A Minibinder for the Ferric Uptake Regulator of Brachymonas

The target is a ferric uptake regulator from Brachymonas, a member of the Fur family of metal-sensing transcription factors. Its binding site consists mainly of a helix, a β-strand and their neighboring loops.

Target sequence: MNQNAAPSPSEAPGKRWAEVVRAQGLRATRDVLRVLSVLESAPAPLSHEDLMRGLLADATGCAIDRVTLYRVLDRLQHVGLVTRTQDSERTFHYALAQTGSTGFFECEQCHALTALPEDPQLPALLEQLNARLHQQGLNSTDITLSVHGVCAECEESPPAGKPSGTETAKR

Starting design, a 72-residue minibinder: NSPRMRRLLRAVVEAIREILDDQMEPISDEDVRRMARLPPDATMDLPVALVFVVDGRRHRLEITPGLLRRRQ

The two are predicted to dock like this:
């Protein structure tokens, strides 16, 4: 696909997002577009704190309060433009729901999240899995995939087993 | 989007296909029985968990349904 040296995106990302947002029945306010742009540039799902940091550093540079950010995320999640996942330490993370990415890899040691690549067959498989869960008597609406393992960085520097008998240091 | 992540994705797709081909139930019978003993207004996240190996390394896939509560 990449023809050659593709220039920066031909249009401002906010203009493209404004069309998408309006198609979902939402107003394309500045804060909505800012949140989507930060999420689009992120290589992994972002926590609320990560989003606050990204918004402070974006081209607008205007602060957003926490209540406004929660409201924007809630609206975007409600219309299906953003998904929310919870890591194993119960912190919520947010990512764009625009493509077939439906899951994440979580490192069991450092808890870093990495989006799984897209696969065009996966959405249909998840729909079938959802139907199977309903046959087992579970009311399911969305499915989150989490793959757990050890990331390459942690494999290169594995933590030593923690000896339980060394917590007390008395000379 | 590393080649390692693509191999993991392929393994995930195969695991889901095995579930759908009746190789295993998404939720264990024990979890279903545990849920049946809860009060009608209780909620419970019941992840489907599979263990698989890619490149000689153990991985665990969790499939977490976004459950609608059975109460109210």
């Amino acid at each position: 696909m990449n023809q050659n040296a593709a220039p920066s995106p031909s249009e401002a990302p906010g203009k493209r997002w404004a069309e998408v947002v309006r198609a979902q029945g939402l107003r394309a306010t500045r804060d909505v577009l800012r949140v989507l742009s930060v999420l689009e540039s992120a290589p992994a799902p972002l926590s609320h704190e990560d989003l606050m940091r990204g918004l402070l550093a974006d081209a607008t540079g205007c602060a957003i309060d926490r209540v406004t950010l929660y409201r924007v995320l809630d609206r975007l999640q409600h219309v299906g433009l953003v998904t929310r996942t919870q890591d194993s330490e119960r912190t919520f993370h947010y990512a764009l729901a625009q493509t077939g990415s439906t899951g994440f890899f979580e490192c069991e040691q450092c808890h870093a999240l990495t989006a799984l690549p897209e696969d065009p067959q996966l959405p249909a498989l998840l729909e079938q899995l959802n139907a199977r869960l309903h046959q087992q008597g579970l009311n399911s609406t969305d499915i989150t995939l989490s793959v757990h393992g050890v990331c390459a960085e942690c494999e290169e520097s594995p933590p030593a087993g923690k000896p339980s008998g060394t917590e007390t240091a008395k000379r | 989007n590393s080649p390692r992540m693509r191999r993991l994705l392929r393994a995930v797709v195969e695991a889901i296909r095995e579930i759908l081909d009746d190789q295993m139930e998404p939720i264990s019978d024990e979890d279903v029985r545990r849920m049946a003993r809860l009060p009608p207004d209780a909620t419970m996240d019941l992840p489907v968990a599979l263990v698989f190996v890619v490149d000689g390394r153990r991985h665990r896939l969790e499939i977490t349904p976004g459950l609608l509560r059975r109460r109210q």

The binder lays its helix along the target's helix and pairs its second strand with the target's backbone from Asn139 to His148. All structures and binding outcomes here come from computation, not measurement. Each variant is made from, and compared with, the best design so far, called the parent.

1. P65V with G66R is expected to enhance affinity greatly. Both lie in the binder's pairing strand. Val65 keeps the proline's contact with target Leu133 and also reaches Ile143, while Arg66 retains the backbone hydrogen bonds to target Thr141 and Asp142, bonds further to Thr141 and rests against Asp142. Proline and glycine are poor strand formers, so replacing them plausibly steadies the strand, though their shares cannot be separated. This variant becomes the parent.

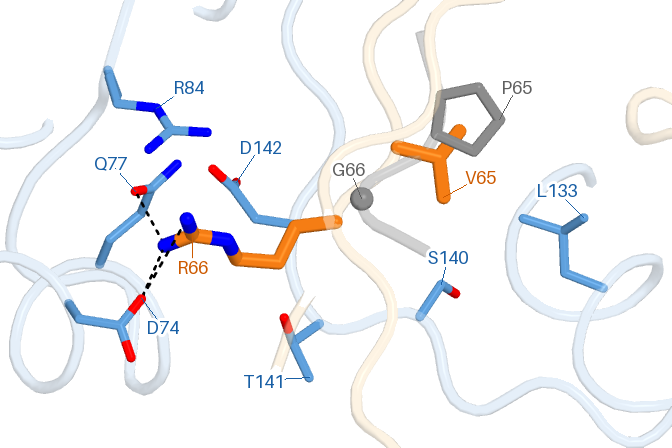
G66R and P65V near target Leu133, Thr141 and Asp142, with old side chains gray, new ones orange and target residues blue. Here and below, any dashes link polar atoms that lie close in one sampled model; the text goes by what most predictions agree on, which may be fewer bonds.

2. S28I with T64I is computed to be favorable. In the binder's helix, Ser28 has no lasting partner, whereas Ile28 meets target Leu133 and Gln136. In the strand, Ile64 keeps the backbone pairing with target Thr144. Added nonpolar packing may explain the gain, but neither mutation is tested alone. Both are carried forward.

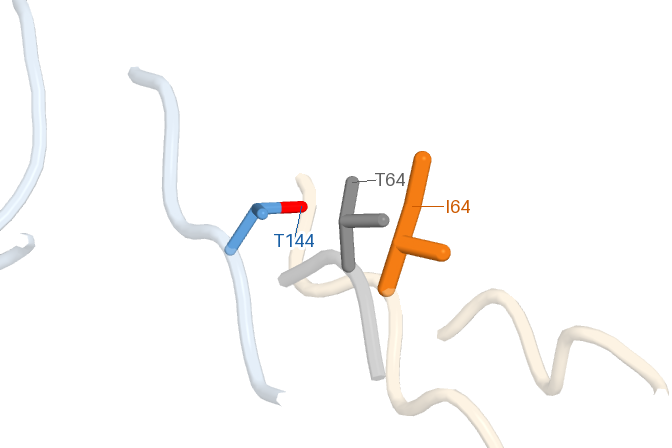
T64I opposite target Thr144.

3. R60K with E62S is predicted to be tolerated, without gain. Both strand positions keep their backbone bonds, to target His148 and Ser146 respectively, although Lys60 loses the arginine's packing against His148. The main chain seems to matter more than the side chains here. The parent is retained.

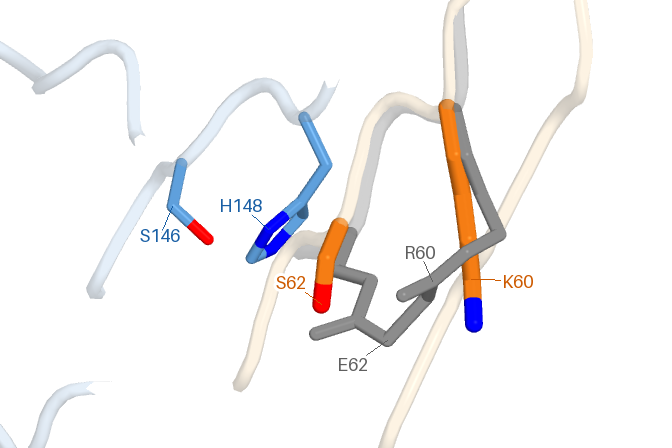
E62S and R60K beside target Ser146 and His148.

4. R4D with E62L leaves expected affinity essentially unchanged. Arg4, early in the binder's helix, forms a salt bridge with target Glu155, bonds to the backbone of Val150 and touches Ala152. Asp4 does none of this, while Leu62 preserves the pairing with target Ser146. The arginine's contacts may be worth little because they lie at the rim, where water competes for them. Neither mutation is kept.

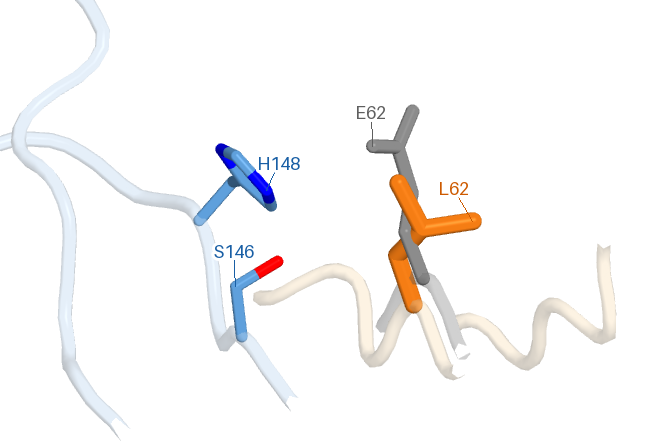
E62L alongside target Ser146 and His148.

5. N1Q with R66L is expected to reduce affinity. At the binder's terminus, Gln1 gains a contact with target Pro117, and Leu66 keeps the backbone bonds to target Thr141 and Asp142, so the contacts do not explain the decline. Leucine may suit these polar neighbors less well than arginine, but N1Q could also be responsible. The parent stands.

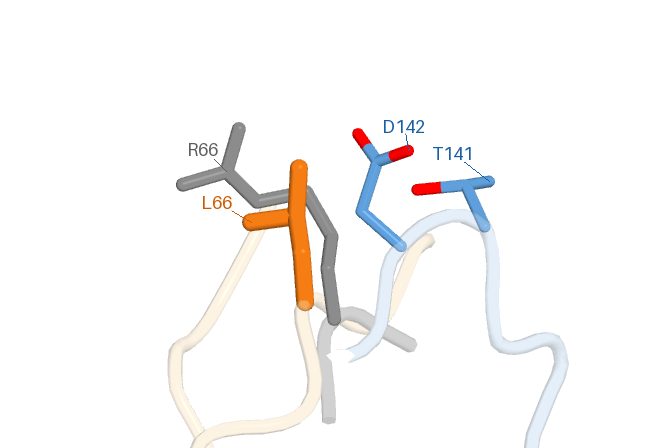
R66L next to target Thr141 and Asp142.

6. L46I with L67V is computed to be neutral. Position 46, in the binder's first strand, only grazes the target with either residue. Val67 keeps the leucine's contacts with Leu138 and Ser140 in the target loop and adds Asn139. These conservative exchanges are not adopted.

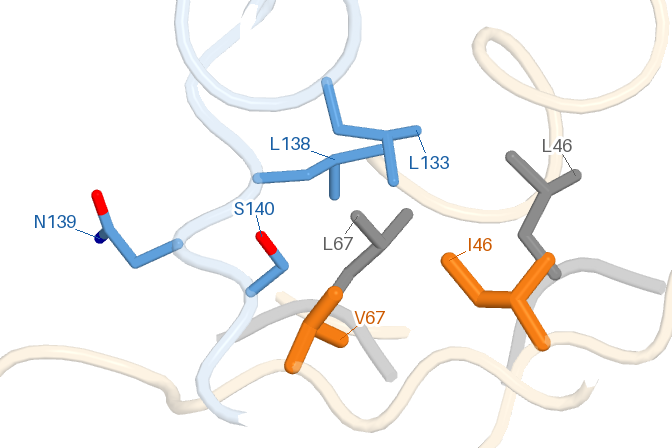
L67V and L46I with target Leu133, Leu138, Asn139 and Ser140.

7. V13R with D31G is predicted to be advantageous. Both are in the binder's helix. Val13 touches target Gln121 and Leu125; Arg13 does the same, extends to Leu122 and forms a salt bridge with Asp119. A long aliphatic stem with a positive tip suits this mixture of leucines and an acid. Position 31 only brushes target Leu138 before and after, yet a contribution from D31G cannot be excluded. The variant becomes the parent.

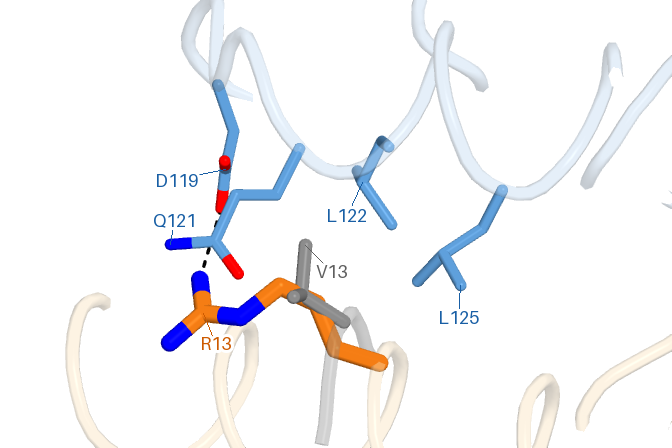
V13R among target Asp119, Gln121, Leu122 and Leu125.

8. V32K with A49T makes no appreciable difference to predicted affinity. In the binder's helix, Lys32 preserves the valine's contact with target Leu138 and adds a hydrogen bond to Gln136. Position 49, in the first strand, has no stable target contact in either form. The new bond may merely replace one made to water, and the parent is unchanged.

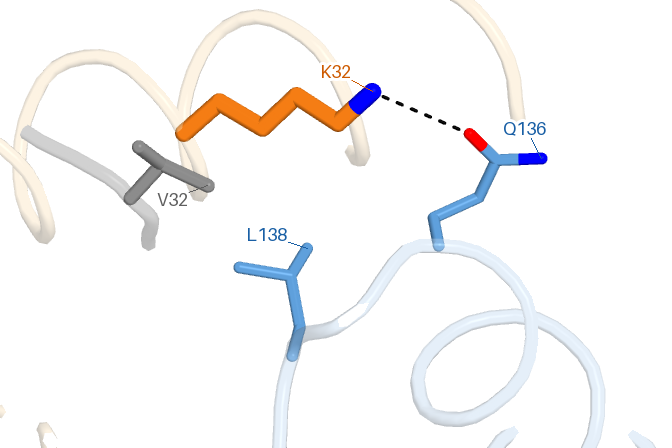
V32K near target Gln136 and Leu138.

9. I28W with I63N is predicted to be severely damaging. The binder shifts to a different pose, in which helix position 28 loses target Gln136, strand position 63 loses target Leu145, and neither finds a steady replacement. Tryptophan may be too bulky, or asparagine too polar for the hydrophobic face of the strand, or both. The variant is discarded.

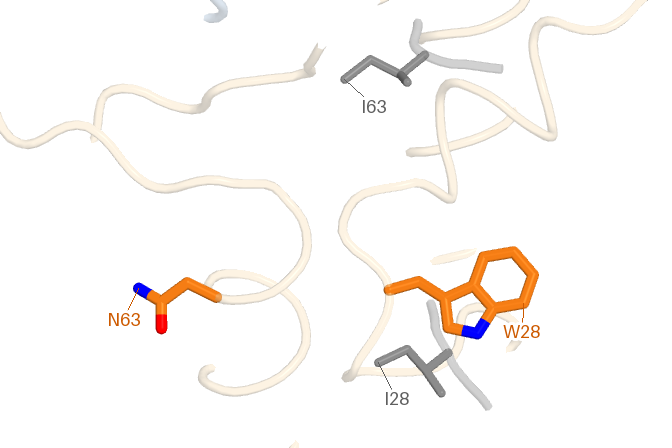
I28W and I63N, with the old binder laid onto the new pose and no target residue close enough to draw.

10. V32K, now with R70E, is computed to be neither favorable nor unfavorable. Lys32 again bonds to target Gln136, while Glu70, in the binder's tail, gives up most of the arginine's contact with target Asn139. The lysine's extra bond thus brings no evident benefit in either pairing, and the parent stays.

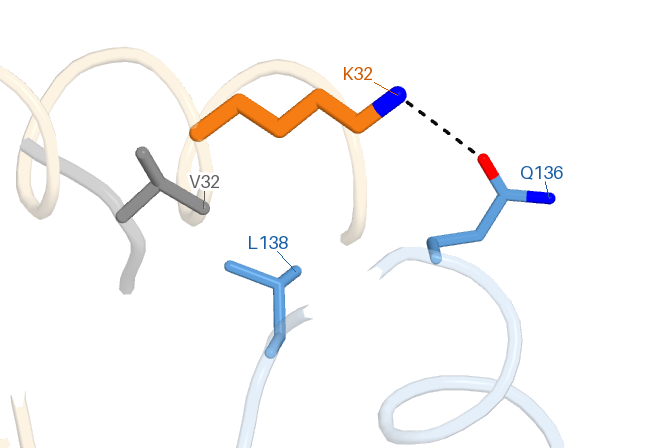
V32K with target Gln136 and Leu138.

11. R60M with E62A is predicted to be tolerated. Met60 lies against target His148 as the arginine does, and the backbone bonds to His148 and Ser146 persist. That even alanine serves at position 62 supports a chiefly main-chain role there. With no gain, neither mutation is carried forward.

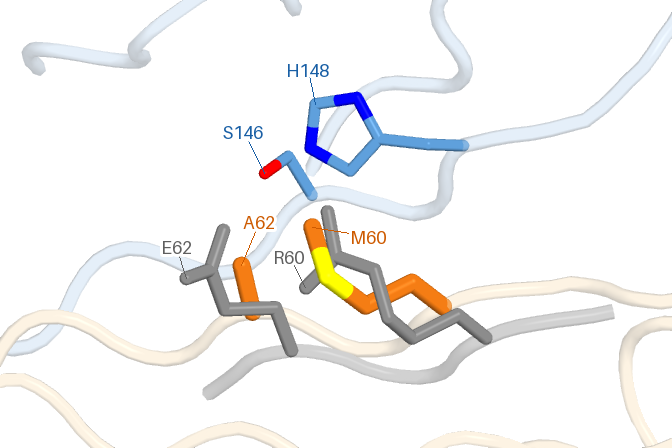
R60M and E62A opposite target His148 and Ser146.

12. F52L with R60H is expected to leave affinity about level. In the binder's first strand, Leu52 loses the phenylalanine's contact with target Val147, and His60 keeps only the backbone pairing with target His148. Binder Leu8 now touches target Val147, which may compensate. The parent is retained.

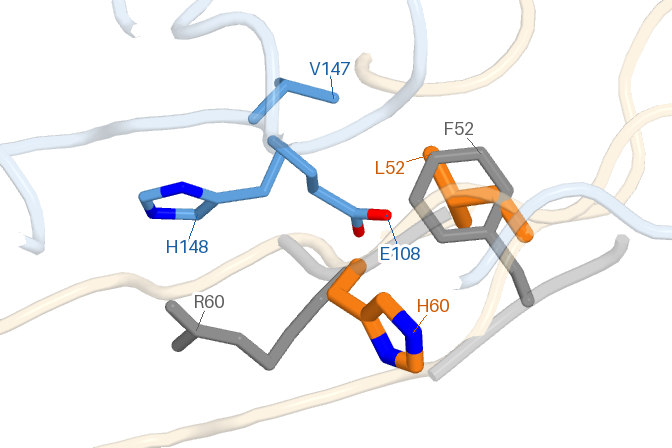
R60H and F52L near target Glu108, Val147 and His148.

13. R13V with R57M is computed to be neutral. Restoring valine removes the salt bridge to target Asp119 and the contact with Leu122. In the pairing strand, Met57 loses the salt bridge to target Glu155 but still touches it and adds Val150. This cautions against crediting Arg13 alone for variant 7: Gly31, still present, may contribute, or Met57 may offset the loss. The parent stands.

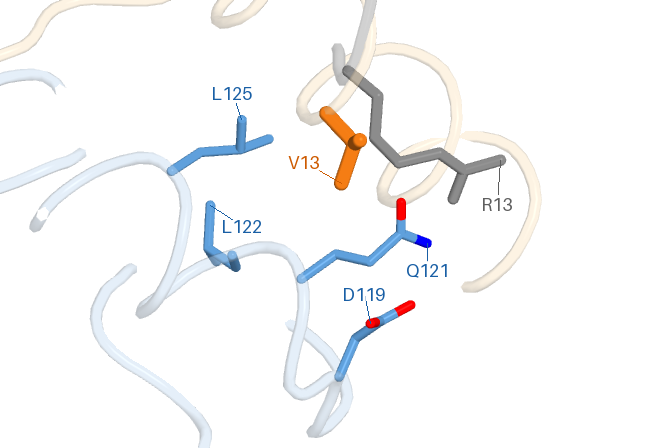
R13V beside target Asp119, Gln121, Leu122 and Leu125.

14. R13H with R66N is predicted to be tolerated, with no advantage. His13 keeps the arginine's packing and exchanges the salt bridge for hydrogen bonds to target Asp119 and Gln121. Asn66 maintains the backbone bonds and adds a hydrogen bond to target Thr141, though it no longer rests on Asp142. Polar residues without a full positive charge apparently suffice at both positions. The mutations are not kept.

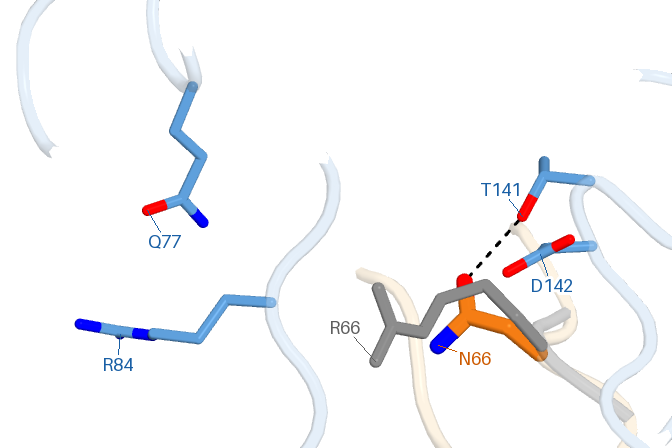
R66N with target Gln77, Arg84, Thr141 and Asp142.

15. M35W with R57K has little effect on expected affinity. In the binder's helix, Trp35 meets target Leu138 as methionine does, its larger ring finding no further partner. Lys57 conserves the salt bridge with target Glu155. Each appears to reproduce its predecessor's role, and the parent remains.

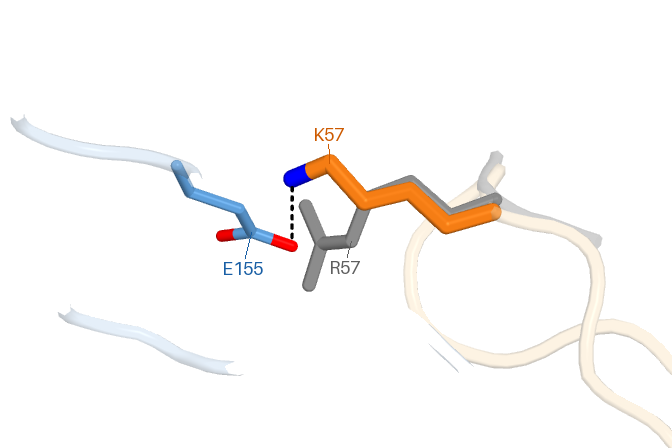
R57K next to target Glu155.

The best design overall is variant 7, which carries V13R, S28I, D31G, T64I, P65V and G66R. Together these mutations are expected to enhance affinity greatly over the start, and the interface is predicted with confidence.

Final sequence: NSPRMRRLLRAVREAIREILDDQMEPIIDEGVRRMARLPPDATMDLPVALVFVVDGRRHRLEIIVRLLRRRQ

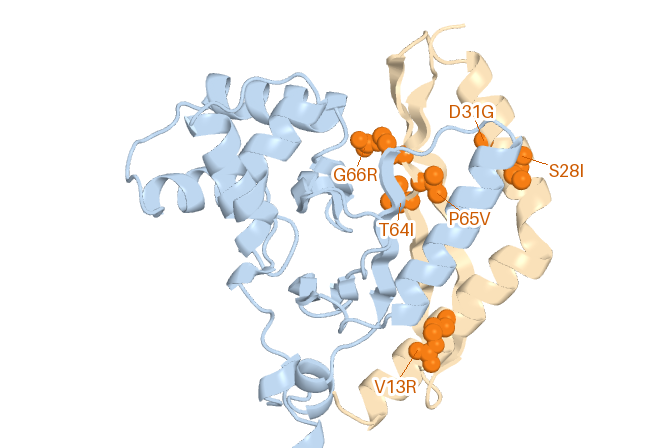
The whole final complex, with the target pale blue, the binder pale orange and side chains that differ from the start as orange spheres.

For this target, the predictions favor a binder strand that pairs with the backbone from Asn139 to His148 through positions 60, 62, 64, 66 and 68. Positions 60 and 62 accept varied side chains, isoleucine serves at 64, and arginine or asparagine suits 66. Between them, hydrophobic Leu61, Ile63 and Val65 cover target Leu145, Ile143 and Leu133. On the binder's helix, the favored design has isoleucine at 28, beside target Gln136, and arginine at 13, beside target Asp119, together with glycine at 31. The salt bridge at 13 appears dispensable, as do those at 4 and 57.

The combinations to avoid, according to the predictions, are proline and glycine at 65 and 66, leucine at 66 with glutamine at 1, and especially a bulky residue at 28 with a polar one at 63. They favor a regular paired strand and its adjoining hydrophobic packing over additional polar contacts at the rim.